How can a small helical protein cover a surface that mixes oily side chains with amides and charges? Nonpolar groups need a close fit, while polar groups need partners to replace the water they lose. This is the problem posed by a mostly helical site on our target, an HTH hxlR-type domain-containing protein.

Target sequence: MEKTLTEGKKKNLNYLKLQEALHLKSNLDESCILNQSLSLIANKWTLLVLMALMQGTKRNSELQRQINGISPKMLTQTLKTLIGYGMVTRKAYPEVPPRVEYDLTEFGRSTADPLMALLNWSVSWEDQLTKLYEESL

Starting minibinder, 64 residues: SDEEIEELLELAKYYIRKGDFERAQKTLFAAVKAAQKSGKISEKSKREMLSLLFQILANGFFLN

Predicted starting complex, target first:
């Protein structure tokens, strides 16, 4: 009787843990938008291109020169991705040779606010962050 | 003050031109602190701070 009750209680606890995991999975499904935002920030080239375009309209060659280490293929793919997200516009001018410029959309410019928040946080906690860096060496 | 922020941003630009990205970062952080104390930051200063951050990060990858 005590063994049977204990076993039933263990099954109920495991079911509750499974339900909790399913709620976390449901929240993770709801946070698919947050995962896309995190993927943007975690992608080094995406972030650098967005930040470069906050300076204003730029040509491919300007971006290539300003972002050290980016390959032409990677820059092209990054720009295509950002255009597909609706964060960057491409404008071609009918010149000889054609001049192509890239600029931020309103959506692309909206990333300035979260980036400033990150910069502000880093400044506010500079001493603590410096200690973390020093301890990691 | 707005004048202090602008002076610090110009100094950070100077350090970037000289290739001193460590001092540029310290100076940018000082400008951000000044903006935090004032409680105001213009859209122009915000964009300029992000532009300077970009230049430091883009060049700092190869120095670090």
């Amino acid at each position: 009787m005590e063994k049977t009750l204990t076993e039933g209680k263990k099954k109920n606890l495991n079911y509750l843990k499974l339900q909790e995991a399913l709620h976390l999975k449901s929240n993770l499904d709801e946070s698919c938008i947050l995962n896309q935002s995190l993927s943007l920030i975690a992608n080094k080239w995406t972030l650098l291109v967005l930040m470069a375009l906050m300076q204003g309209t730029k040509r491919n060659s300007e971006l290539q020169r300003q972002i050290n280490g980016i390959s032409p293929k990677m820059l092209t793919q990054t720009l295509k991705t950002l255009i597909g997200y609706g964060m960057v516009t491409r404008k071609a001018y009918p010149e000889v040779p054609p001049r192509v410029e890239y600029d931020l959309t309103e959506f692309g410019r909206s990333t300035a606010d979260p980036l400033m928040a990150l910069l502000n946080w880093s400044v506010s906690w500079e001493d603590q962050l410096t200690k973390l860096y020093e301890e990691s060496l | 003050s707005d004048e202090e922020i602008e002076e610090l941003l110009e100094l950070a630009k100077y350090y970037i031109r000289k290739g001193d990205f460590e001092r540029a970062q310290k100076t940018l952080f000082a400008a951000v602190k000044a903006a935090q104390k004032s409680g105001k930051i213009s859209e122009k200063s915000k964009r300029e701070m992000l532009s300077l951050l970009f230049q430091i990060l883009a060049n700092g990858f190869f120095l670090n």

All structures and outcomes here are computed predictions, untested by experiment. The binder faces the target with its second and third helices. Each trial mutates the baseline, the best binder so far, and only improvements are carried forward.

Trial 1 changes L to K at position 53 and F to N at position 61, in helix 3, where the old residues touch target M51 and K44, respectively. What the pair does, basically, is sharply reduce predicted binding. No reliable binding arrangement emerges. Putting a charge beside methionine is a plausible cause, though the mutations are not separated here.

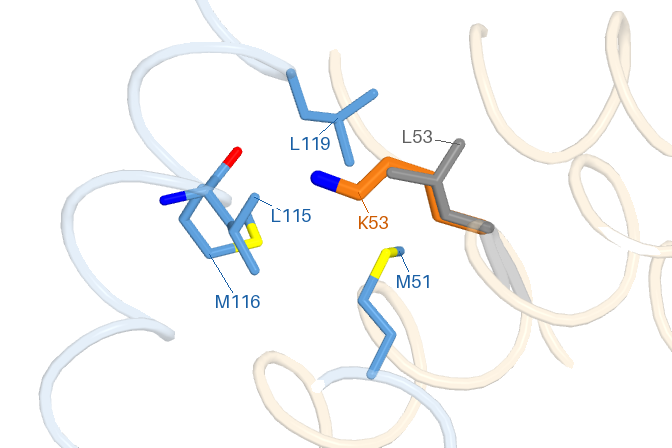
L to K at position 53, overlaid on the earlier pose, with the old side chain gray, the new orange, and target M51, L115, M116 and L119 blue. Here and below, any dashes link polar atoms that lie close in one sampled model; the text goes by what most predictions agree on, which may be fewer bonds.

Trial 2 changes F to I at position 29, in helix 2, where the ring rests against target S122, V123 and E126. Probably, this leaves the binder holding less tightly in the model. Its placement becomes uncertain, perhaps because a shorter, branched chain cannot cover the same surface.

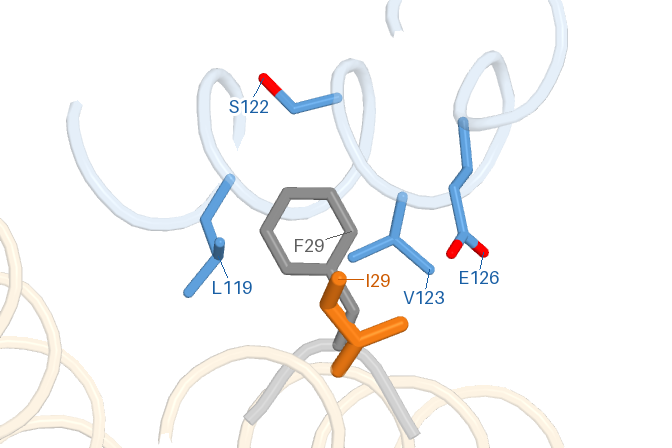
F to I at position 29, beside target L119, S122, V123 and E126.

Trial 3 changes F to G at position 61, removing the ring that touches target K44. On evaluation, this binder is predicted to bind about as strongly as the baseline, which stays. Glycine makes no lasting contact, and binder F62 leaves target N68, so these contacts seem dispensable. That points toward position 53 in trial 1.

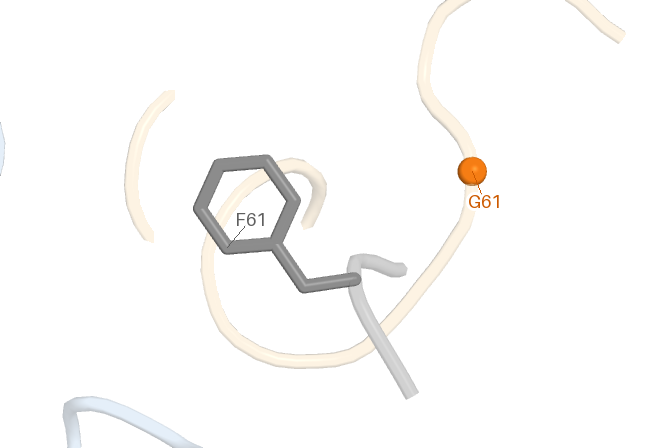
F to G at position 61, with the old binder overlaid on the new pose and no target residue near enough to draw.

Trial 4 changes K to Y at position 46, in helix 3. The lysine forms a salt bridge with target D113 and lies against M116. What this does is boost predicted binding, giving a new baseline. Tyrosine contacts target A112 and M116, and hydrogen-bonds to the D113 side chain and the backbone of A112 and D113. Elsewhere some packing is lost, but binder L57 reaches target M51, and binder A58 forms a backbone hydrogen bond with target N68. These gains plausibly outweigh the lost bridge.

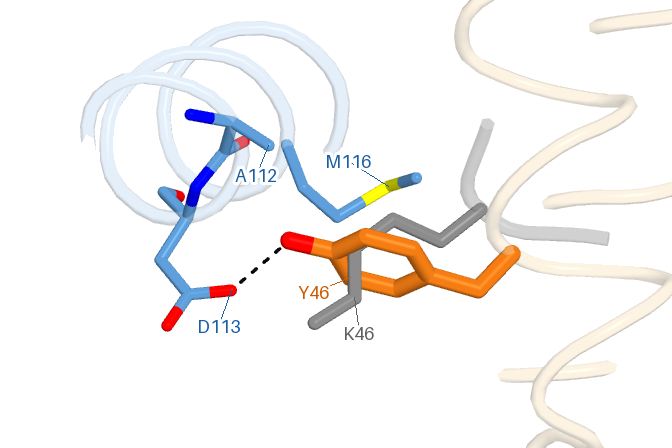
K to Y at position 46, beside target A112, D113 and M116.

Trial 5 changes F to V at position 29 and L to Q at position 53. The ring covers the target's V123 patch, and the leucine touches target M51 and L119. The model suggests a much looser hold and finds no dependable pose. Shrinking one nonpolar contact while making another polar likely undermines both helices' packing.

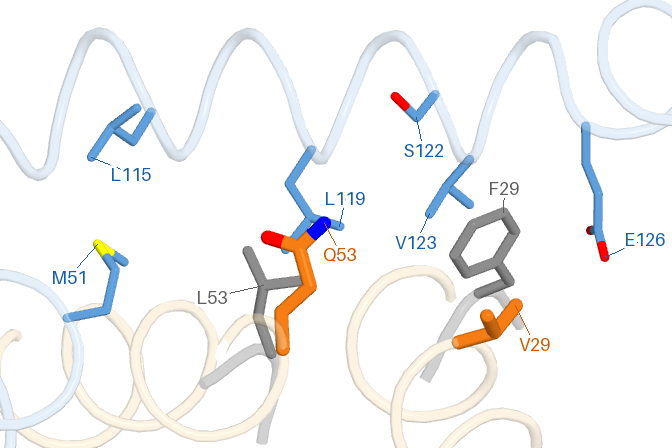
F to V at position 29 and L to Q at position 53, beside target M51, L119 and V123.

Trial 6 changes F to L at position 29, on that same patch, and L to F at position 57, which touches target M51. This binder is predicted to bind far more weakly than the baseline. It cannot be placed confidently; lost coverage at 29 or crowding at 57 could be responsible.

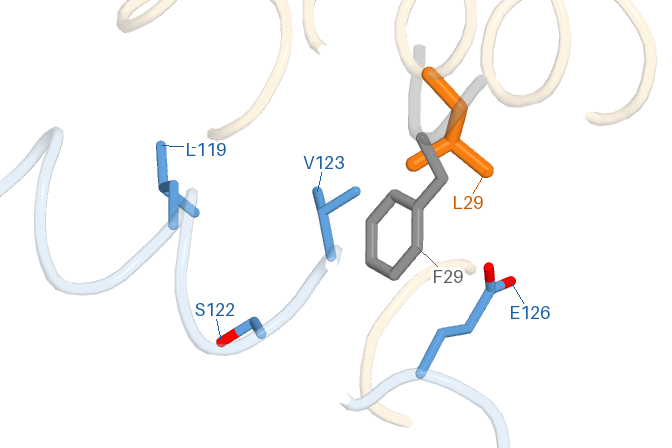
F to L at position 29, beside target S122, V123 and E126.

Trial 7 changes F to M at position 29 and Y to A at position 46, replacing the rings at target V123 and D113. The effect, basically, is a large drop in predicted binding. The complex is uncertain, but alanine cannot supply tyrosine's hydrogen bonds, and flexible methionine may substitute poorly for a flat ring.

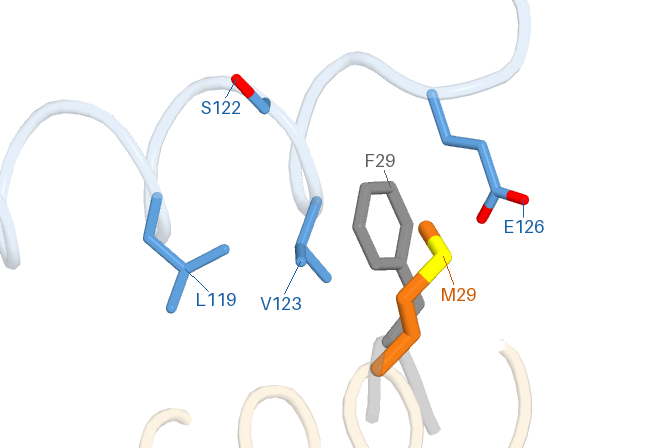
F to M at position 29, beside target S122, V123 and E126.

Trial 8 changes K to M at position 33 and Q to T at position 36, in helix 2. Lysine touches target V123 and pairs with E126, while glutamine hydrogen-bonds to target N120 and S124. These mutations are expected to leave the binder far less tightly bound. No clear pose remains, possibly because methionine lacks the charge and threonine the reach.

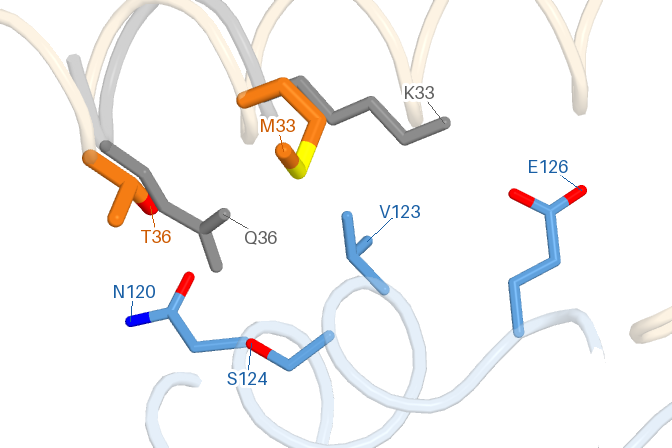
K to M at position 33 and Q to T at position 36, beside target N120, V123, S124 and E126.

Trial 9 changes K to R at position 33, the partner of target E126, and F to Q at position 62, which now has no steady contact. Once evaluated, this binder shows stronger predicted binding and becomes the baseline. Arginine keeps the salt bridge and the contact with target V123, while glutamine finds no stable partner. The contacts therefore do not explain the gain.

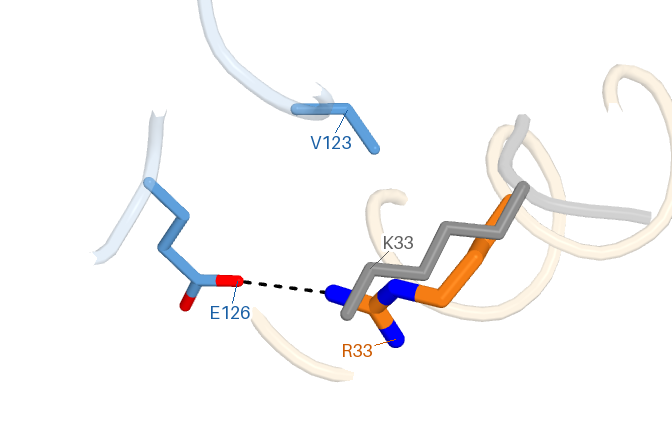
K to R at position 33, beside target V123 and E126.

Trial 10 changes L to V at position 53 and F to H at position 54. Leucine touches target M51 and L119; phenylalanine nestles among target L48, M51, A52, Q55, Q66 and I67. What this does is greatly reduce predicted binding, leaving no trustworthy pose. A shorter chain and a more polar ring may both suit this largely oily region poorly.

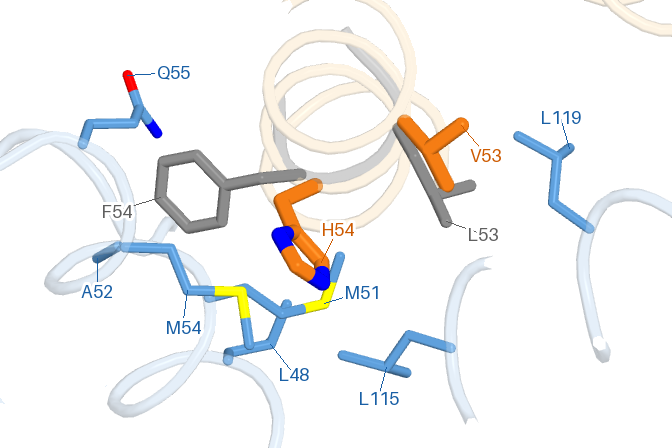
L to V at position 53 and F to H at position 54, overlaid on the earlier pose near target L48, M51, A52 and L119.

Trial 11 changes Q to K at position 25, a helix 2 residue without steady contact, and Y to R at position 46, which hydrogen-bonds to target A112 and D113. Probably, the pair tightens binding, according to the model, and both join the baseline. Arginine restores a salt bridge to target D113 while touching A112 and M116, although binder F29 loses a contact with target L119. Combining charge with packing may help, but binder K25, though unengaged, could also contribute.

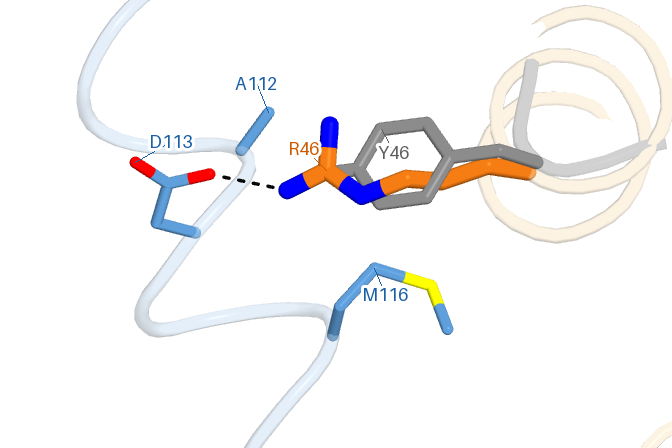
Y to R at position 46, beside target A112, D113 and M116.

Trial 12 changes L to M at position 53, against target M51 and L119, and I to L at position 56, which has no regular target partner. This binder is computed to bind more weakly than the baseline. Methionine keeps those contacts and adds target L118, and position 56 stays unengaged, so the loss has no evident explanation.

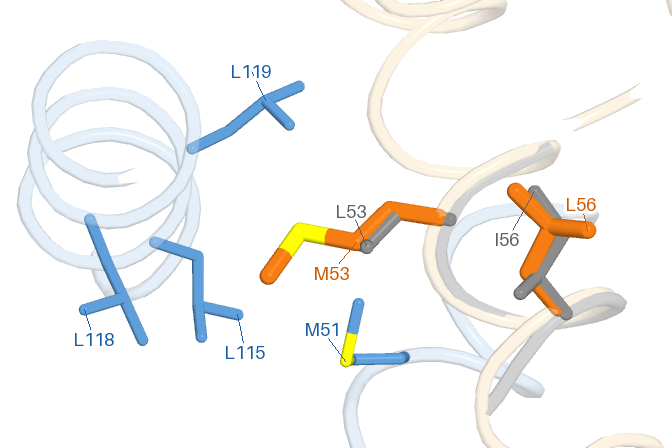
L to M at position 53 and I to L at position 56, with target M51, L118 and L119.

Trial 13 again changes L to M at position 53, now with E to K at position 22, a helix 2 residue without lasting target contact. What this does, basically, is leave predicted binding about as it was, and the baseline stands. Methionine again reaches target L118, and lysine finds no partner. Position 56 may thus explain the previous loss, unless the lysine offsets a cost of methionine.

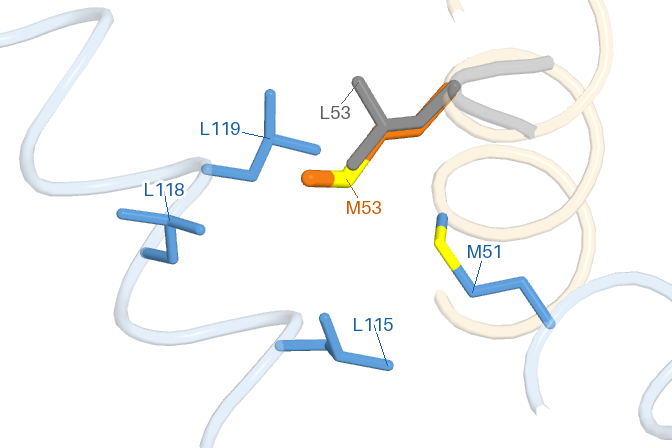
L to M at position 53, beside target M51, L115, L118 and L119.

Trial 14 changes V to Y at position 32 and F to W at position 54. Valine, in helix 2, touches target L119, N120 and V123, and phenylalanine sits in the target's L48 and M51 patch. The pair is expected to leave the binder holding much less tightly. No convincing complex forms, suggesting that at least one site lacks room.

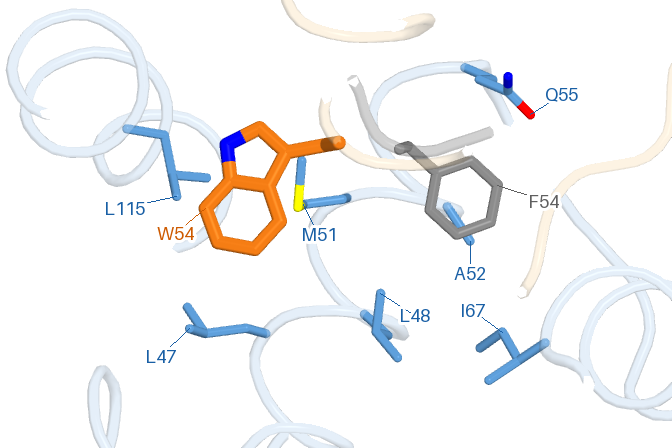
F to W at position 54, overlaid on the earlier pose near target L48, M51, A52 and I67.

Trial 15 changes V to I at position 32, against target L119, N120 and V123, and A to T at position 58, which grazes target L48, Q66, I67 and N68. Predicted binding is far weaker than the baseline's, and the pose is unresolved. Even small additions may crowd these sites, and threonine also favors helices less than alanine does.

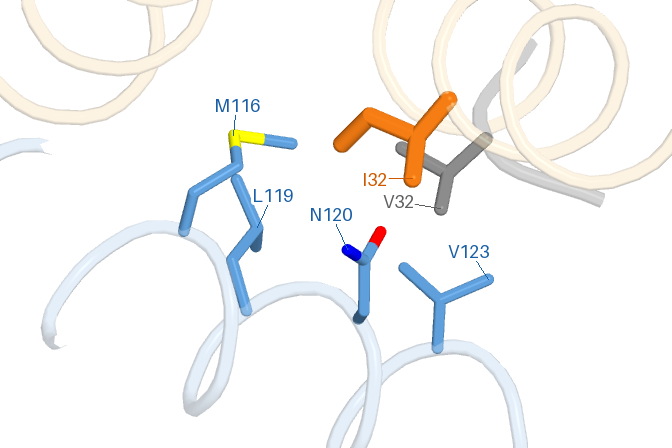
V to I at position 32, beside target M116, L119, N120 and V123.

Trial 16 changes E to D at position 48 and Q to E at position 55, in helix 3. The first has no steady contact, and the second only brushes the target's own Q55. What these mutations do is boost predicted binding, so both enter the baseline. Binder E55 hydrogen-bonds to target Q55, binder D48 stays unengaged, and binder Q62 loses a hydrogen bond to target N68. The carboxylate, a good acceptor for an amide, may account for the gain, but it is not tested alone.

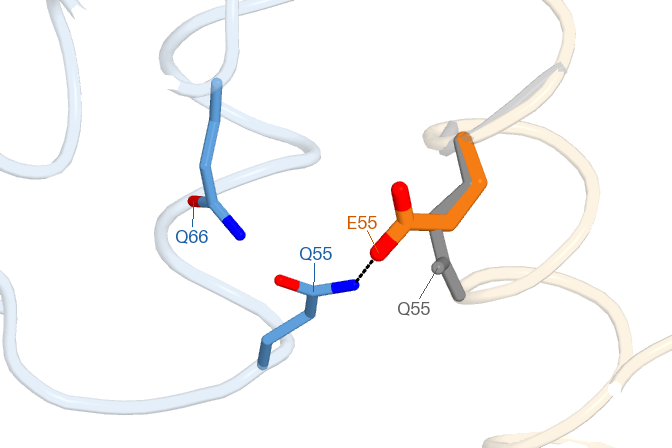
Q to E at position 55, beside target Q55 and Q66.

Trial 17 changes L to I at position 53, where leucine touches target M51. Probably, this leaves the binder far less tightly bound, as modelled. Isoleucine touches target M51 and L119, so lost contacts are not the explanation. Branching next to the backbone may suit the helix or its packing poorly.

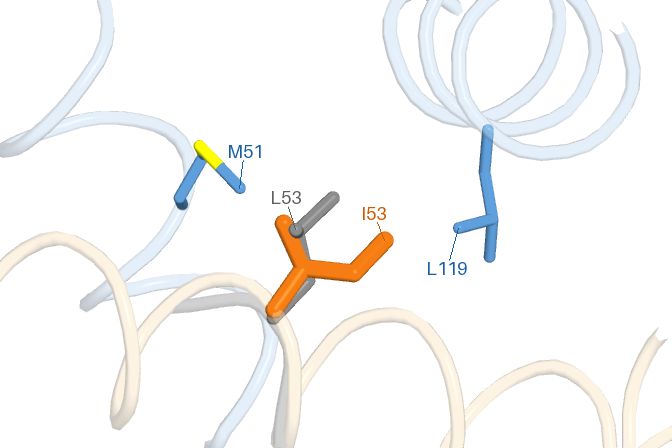
L to I at position 53, beside target M51 and L119.

The best design comes from trial 16 and is predicted to bind far better than the start, with a confidently modelled interface. Its new residues are K25, R33, R46, D48, E55 and Q62.

Final sequence: SDEEIEELLELAKYYIRKGDFERAKKTLFAAVRAAQKSGKISEKSRRDMLSLLFEILANGFQLN

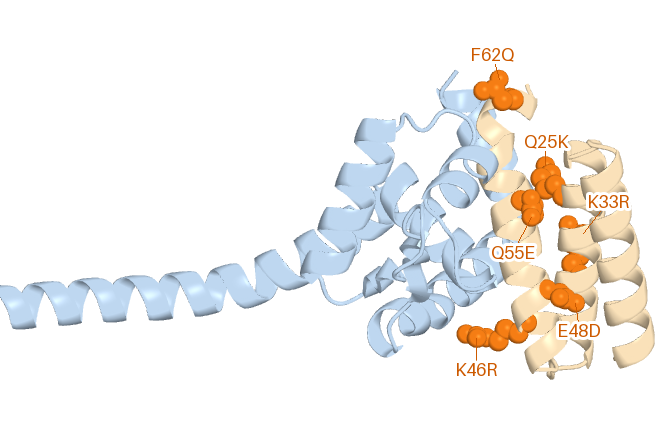
The final complex, with the target pale blue, the binder pale orange, and side chains that differ from the start as orange spheres.

For this target, the predictions favor a closely fitted nonpolar center: binder F29 and V32 against the target's V123 region, and binder L53, F54 and L57 around target M51. Binder M49 and L50 cover target M116 but go untested. Around this center, they favor long polar side chains on the binder: R33 and R46 facing target E126 and D113, Q36 reaching target N120 and S124, and E55 meeting target Q55. The rings at binder positions 61 and 62 appear dispensable.

The clearest things to avoid are isoleucine at position 29 and, especially, at 53. Paired mutations also argue, less directly, against losing the ring at 29, adding polarity at 53 or 54, and adding bulk at 32, 54, 57 or 58.